Engineer: The target is a YD repeat-containing protein from Paenibacillus.

Target sequence: MTYTYDAFNRTIRVEQTDGGVVQHGYDPEGLRSRLDTNGSVSYFVHDGWHVVNELDETERVQASYVRGHEWLTQLDDQGDVAYYVNNIHGDVTHHTGQEGKILNAYTYDAFGNTLSAREQRVNPFRYAGEMQDALTGHYYLRARFYNPLIARFT

Starting minibinder: NKKERRKIKKLIRLHRAAEKNATKIFDQILRALRKMEEAEEAGDEERYEENSERLSRKLKKLSELVKEYLELVQQVLNQ

Modelled complex:
Amino acid sequence: MTYTYDAFNRTIRVEQTDGGVVQHGYDPEGLRSRLDTNGSVSYFVHDGWHVVNELDETERVQASYVRGHEWLTQLDDQGDVAYYVNNIHGDVTHHTGQEGKILNAYTYDAFGNTLSAREQRVNPFRYAGEMQDALTGHYYLRARFYNPLIARFT
Amino acid sequence: NKKERRKIKKLIRLHRAAEKNATKIFDQILRALRKMEEAEEAGDEERYEENSERLSRKLKKLSELVKEYLELVQQVLNQ
Repeated sequence: MTYTYDAFNRTIRVEQTDGGVVQHGYDPEGLRSRLDTNGSVSYFVHDGWHVVNELDETERVQASYVRGHEWLTQLDDQGDVAYYVNNIHGDVTHHTGQEGKILNAYTYDAFGNTLSAREQRVNPFRYAGEMQDALTGHYYLRARFYNPLIARFT
Repeated sequence: NKKERRKIKKLIRLHRAAEKNATKIFDQILRALRKMEEAEEAGDEERYEENSERLSRKLKKLSELVKEYLELVQQVLNQ
């Protein structure tokens, strides 16, 4: 992987060896407001430290999230609600639909690598309730990104 | 720019209102689930069904709240 940083030492580009490219943009508060994954653009709205709305390049909502102490719900672009189940560590273990139907299930190792995943619904919030970028597998932790494969910040 | 900052402030206010209301409903959901577990352990089918119906009503209420939240978010973004 090749990393490019801005003048504030924040990651702005990740090139994978297979040619995949991720680019990050930041708002004036230093939070990630834009993600470009191989030309597919998302924008993010934060409440405090947490992403609560994901938007497409036309500012249409792709997903909305409600958080209490931990993540409670996700609403997708079709208006379908899914519910988060969290363990004591705060990791997302399940994503359920109406009447408790299991849509997604996850397990993790101690470093945050996904040991098992079963998914029927798009969901970025995983280990410790943090947002994982699908292309790189890196976790967005506000000021920096975490790579669980090497157990290091990038 | 002023217009973008104003939109962001509105979106944050909407989320905080949704969070407050959803947290109250979620606490009621957890209580209903706990009572269903107790009824199951006691073999009390009537109490289990009563709390199952309560759970369904609360999930519907939560779903309606978050759908309302999405509609308001989209309206702000369309301004």

Analyst: All structures and binding changes here are computed predictions, unconfirmed by measurement.

Engineer: What do I12R and H15R do to the binder?

Analyst: Predicted binding is far weaker. Both original residues lie in helix 1 against target D47, with H15 also hydrogen-bonding to it and touching V52. The mutant has no reliable placement. Arginine complements aspartate's charge, but two long side chains may not fit here.

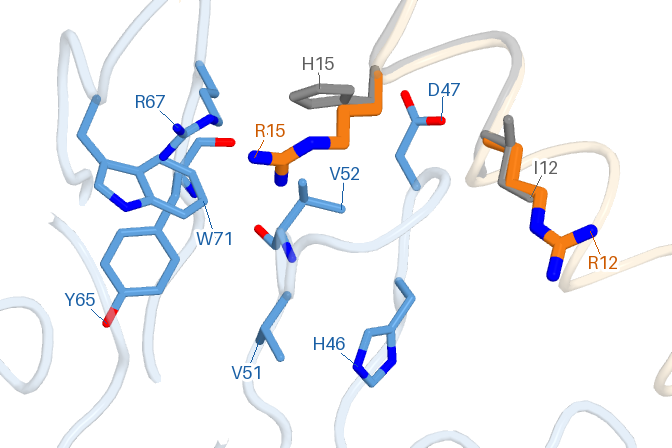
H15R and I12R overlaid on the earlier pose near target D47 and V52, with old side chains gray, new ones orange and target residues blue. Each close-up shows one of several predicted models, with close polar atoms joined by dashes; the description keeps to bonds found in a majority of the models.

Engineer: And H15M with L59I?

Analyst: That ranks far worse, with no clear binding pose. Methionine cannot reproduce histidine's hydrogen bond to target D47, and isoleucine reshapes a helix 2 residue that rests on target Y83. Either could be responsible.

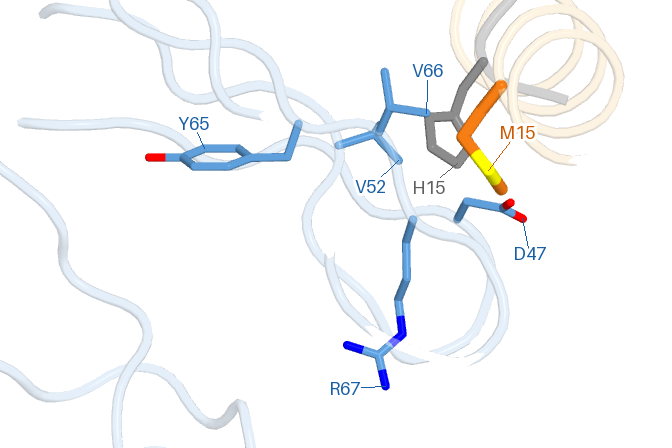
H15M near target D47 and V52.

Engineer: What about E19W and K67Y?

Analyst: They are predicted to be very harmful. Binder E19 lies against target R67, close to the like-charged D47, while binder K67 only grazes target L75 and G79. Tryptophan removes the charge but adds considerable bulk, and the pose becomes uncertain.

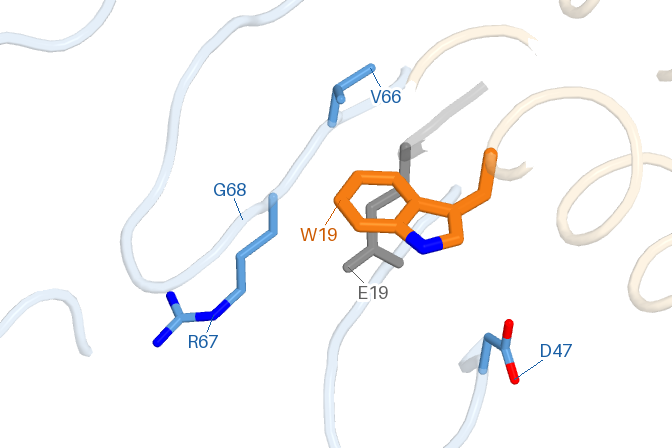
E19W near target D47 and R67.

Engineer: Suppose K67Y comes with E50K instead.

Analyst: The pair is predicted to be harmless but no help, so the starting sequence remains the working design. Binder position 50 makes no lasting contact either way, and the tyrosine just brushes target L75. This tolerance points to E19W as the likelier problem in the previous mutant.

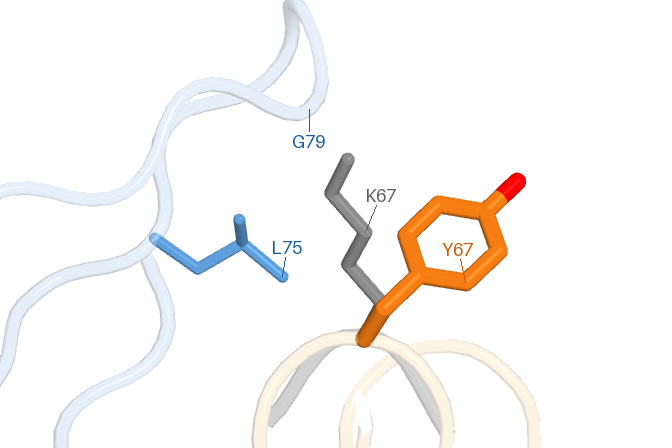
K67Y beside target L75 and G79.

Engineer: How do R16K and L59I fare?

Analyst: Predicted affinity is lower. Binder R16 forms a salt bridge with target D47. Lysine keeps the charge but has less reach and fewer hydrogen-bond donors. With no dependable pose, and L59I also present, the cause stays open.

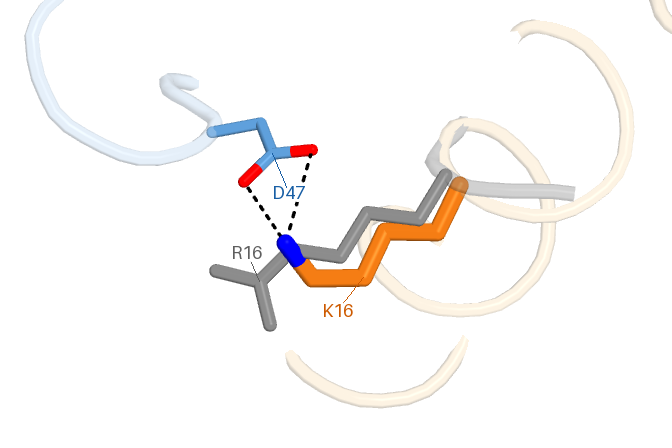
R16K beside target D47.

Engineer: What happens with H15N and L59Q?

Analyst: The modelled interface improves greatly, and this becomes the working design. Binder N15 gives up histidine's bond to target D47, still touches V52, and hydrogen-bonds to the backbone of Y65. Binder Q59 lets go of target Y83, and E19 no longer sits close to target D47. A compact amide plausibly suits the exposed backbone of a strand, though neither edit is isolated.

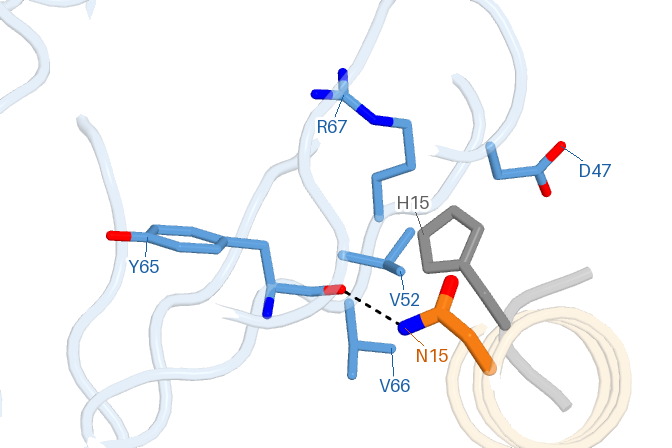
H15N near target D47, V52 and Y65.

Engineer: What does E19P do on that background?

Analyst: It ranks far worse. Glutamate's contact with target R67 gives way to an unresolved pose. Proline lacks the backbone hydrogen-bond donor a helix needs, so it probably distorts helix 1.

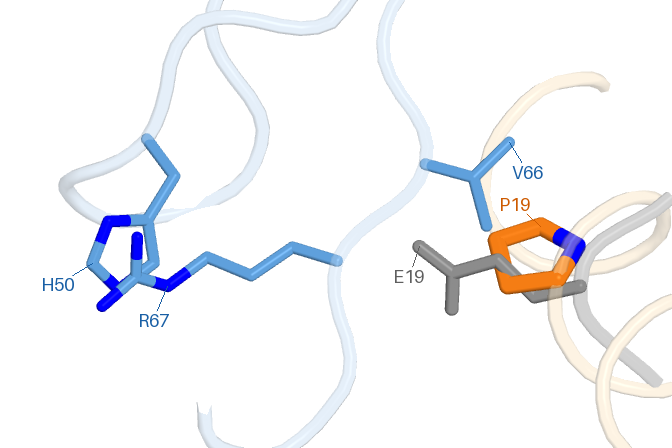
E19P near target V66 and R67.

Engineer: And R16F with A18Y?

Analyst: Predicted binding is much weaker, and the binder finds no convincing position. Phenylalanine cannot keep the salt bridge to target D47, and tyrosine puts a large ring where alanine sits against target V66. Lost charge pairing and crowding are both plausible.

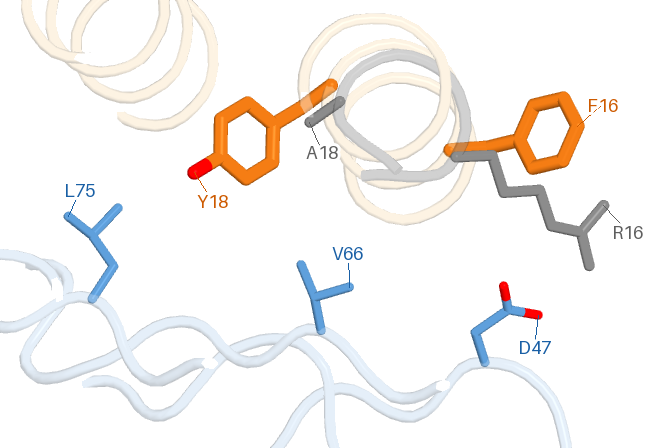
R16F and A18Y near target D47 and V66.

Engineer: What about V66M in the binder?

Analyst: It is predicted to be helpful and joins the working design. The valine, in helix 2, touches target L75 and V81. Methionine keeps both and also reaches the target's own V66, so its longer, flexible side chain seems to cover this hydrophobic patch more fully.

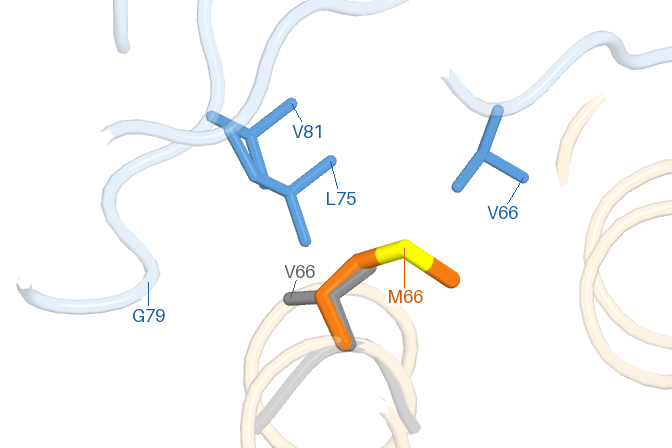
V66M among target V66, L75 and V81.

Engineer: How about L11Q and Y69R?

Analyst: The mutant ranks worse. Binder Q11 retains leucine's contact with target V45 and adds a hydrogen bond to N53. Binder Y69 bonds to target N53 and lies on V66 and L75, whereas arginine bonds to S64 and the Y65 backbone. Binder N15 loses its own bond to that backbone. The new polar contacts apparently do not repay these losses.

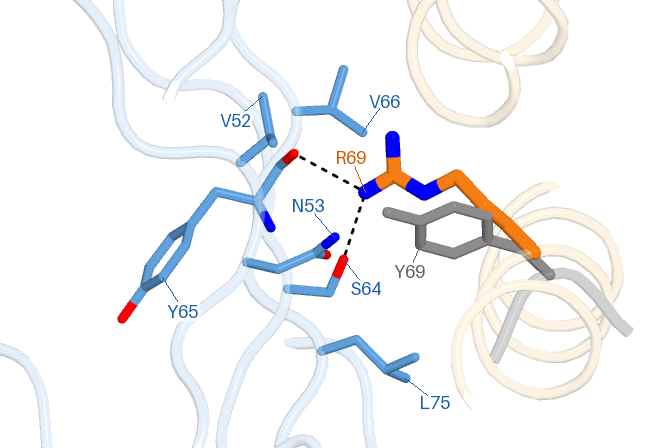
Y69R near target N53, S64, Y65, V66 and L75.

Engineer: And Y69L alone?

Analyst: The modelled interface deteriorates sharply. Leucine only skims target S64, losing tyrosine's hydrogen bond and packing, and binder N15 again leaves the target Y65 backbone. Hydrophobicity alone seems insufficient without the ring's reach and its hydroxyl.

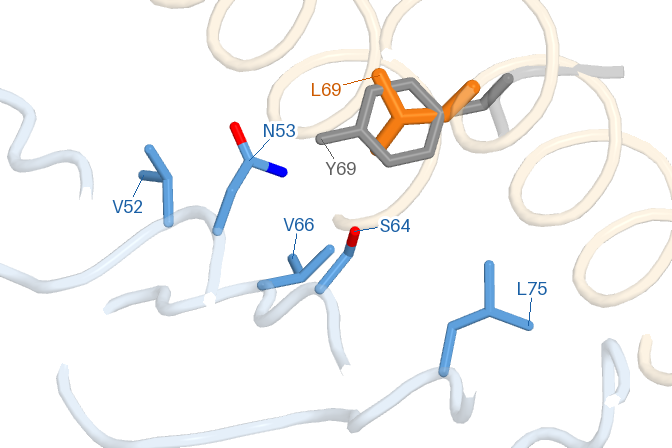
Y69L near target N53, S64, V66 and L75.

Engineer: What comes of A18L with L70Y?

Analyst: Predicted affinity is far lower, with no trustworthy pose. Binder A18 sits on target V66, and L70 on target L75. Both edits enlarge residues already in contact, so crowding is possible at either site.

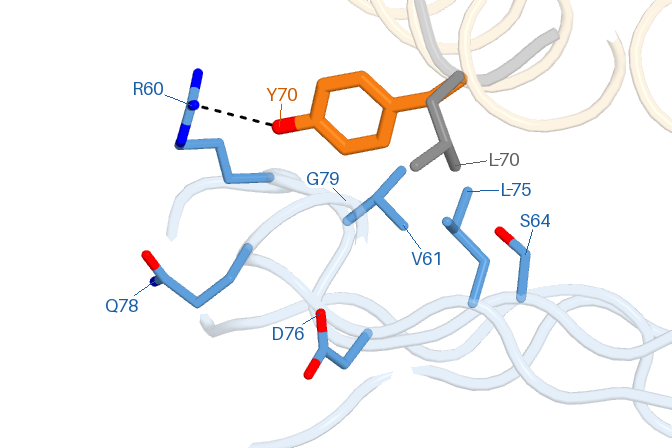
L70Y near target V61, S64 and L75.

Engineer: What about Y69A and Q74R?

Analyst: They are predicted to be very harmful. Alanine keeps none of tyrosine's contacts. Binder Q74 hydrogen-bonds to the backbone of target E59 and V61, while arginine merely brushes V61 and D77. The binder shifts, plausibly because helix 2 loses two anchors together.

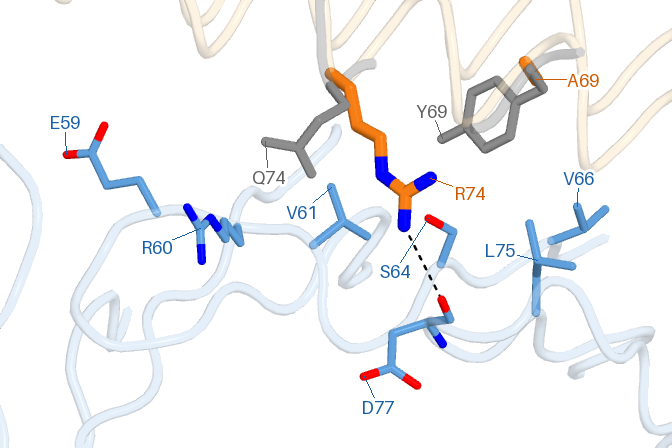
Y69A and Q74R near target E59, V61, V66, L75 and D77.

Engineer: How does E19I do?

Analyst: It ranks far worse. Isoleucine touches target V66 instead of R67, and binder A18 loses its contact with that valine. These modest changes do not fully explain the drop, though a branched hydrophobic residue may be a poor substitute for an acid near arginine.

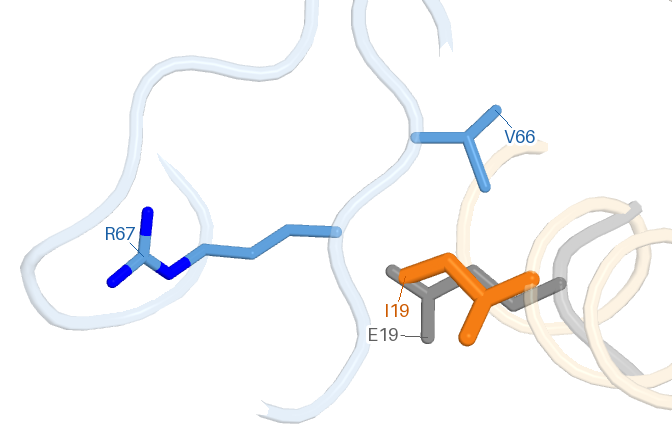
E19I beside target V66 and R67.

Engineer: And L11F with A22P?

Analyst: Predicted binding is far weaker, and the placement is uncertain. Phenylalanine adds bulk where leucine meets target V45. Binder A22 has no persistent target contact, but proline there could kink helix 1. Their effects cannot be separated.

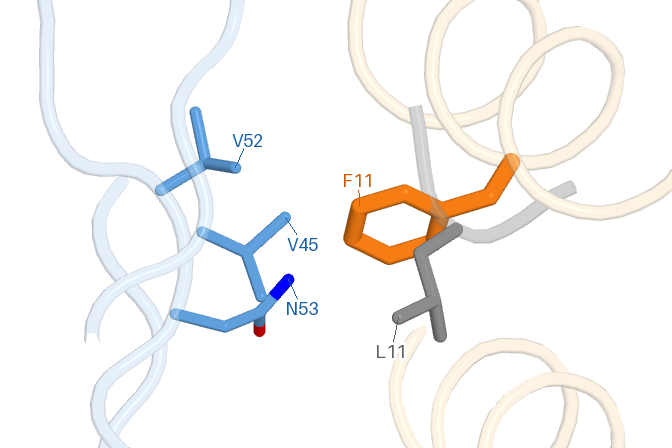
L11F near target V45, V52 and N53.

Engineer: What do I29M and L70Q do?

Analyst: Predicted affinity is higher, and both enter the working design. Binder position 29 loses its contact with target W71. Binder Q70 keeps leucine's contact with target L75, adds V61, and hydrogen-bonds to S64 and the D76 backbone. Glutamine seems suited to this partly polar site, packing with its stem and bonding with its tip, although I29M may contribute.

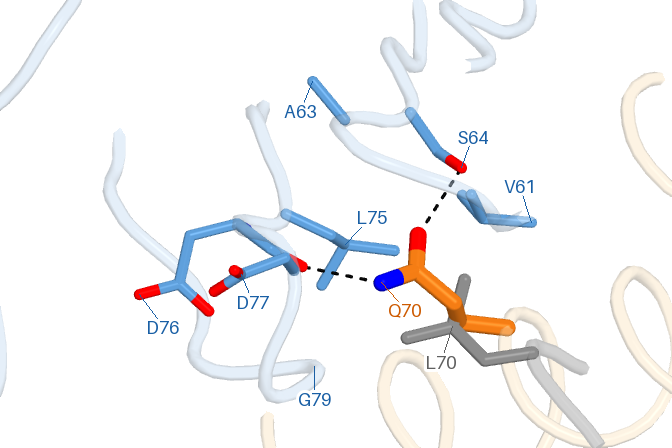
L70Q among target V61, S64, L75 and D76.

Engineer: Which design is best overall?

Analyst: The one carrying H15N, I29M, L59Q, V66M and L70Q. It ranks far better than the start, with a confidently predicted interface.

Final sequence: NKKERRKIKKLIRLNRAAEKNATKIFDQMLRALRKMEEAEEAGDEERYEENSERLSRKQKKLSELMKEYQELVQQVLNQ

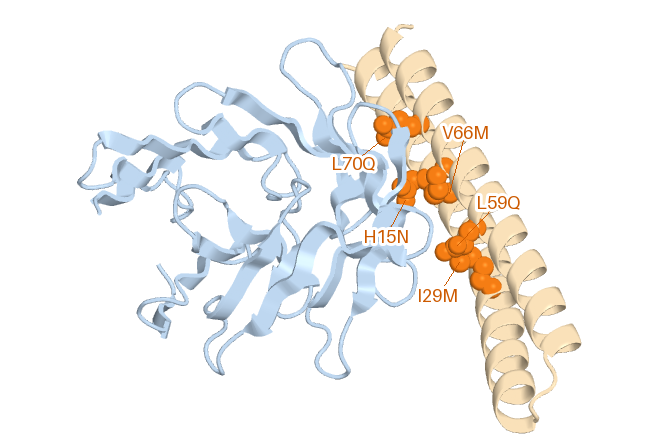
The final complex, with the target pale blue, the binder pale orange and changed side chains as orange spheres.

Engineer: So what does this target want from a binder?

Analyst: The predictions favor two helices laid across its strands, combining hydrophobic packing with well-placed hydrogen bonds. On helix 1, they favor a compact amide at 15 for the target Y65 backbone, arginine at 16 for target D47, and glutamate retained at 19. Binder L11 covers target V45, and F26 covers target L72, T73 and Y83.

On helix 2, they favor methionine at 66 over target L75 and V81, and tyrosine at 69 to pack while bonding to target N53. Glutamines at 70 and 74 reach the target's S64 and nearby backbone.

They disfavor replacing binder Y69 or E19 and putting proline in helix 1. Extra bulk at 11, 15 or 18 also looks unfavorable, though that evidence comes only from paired edits.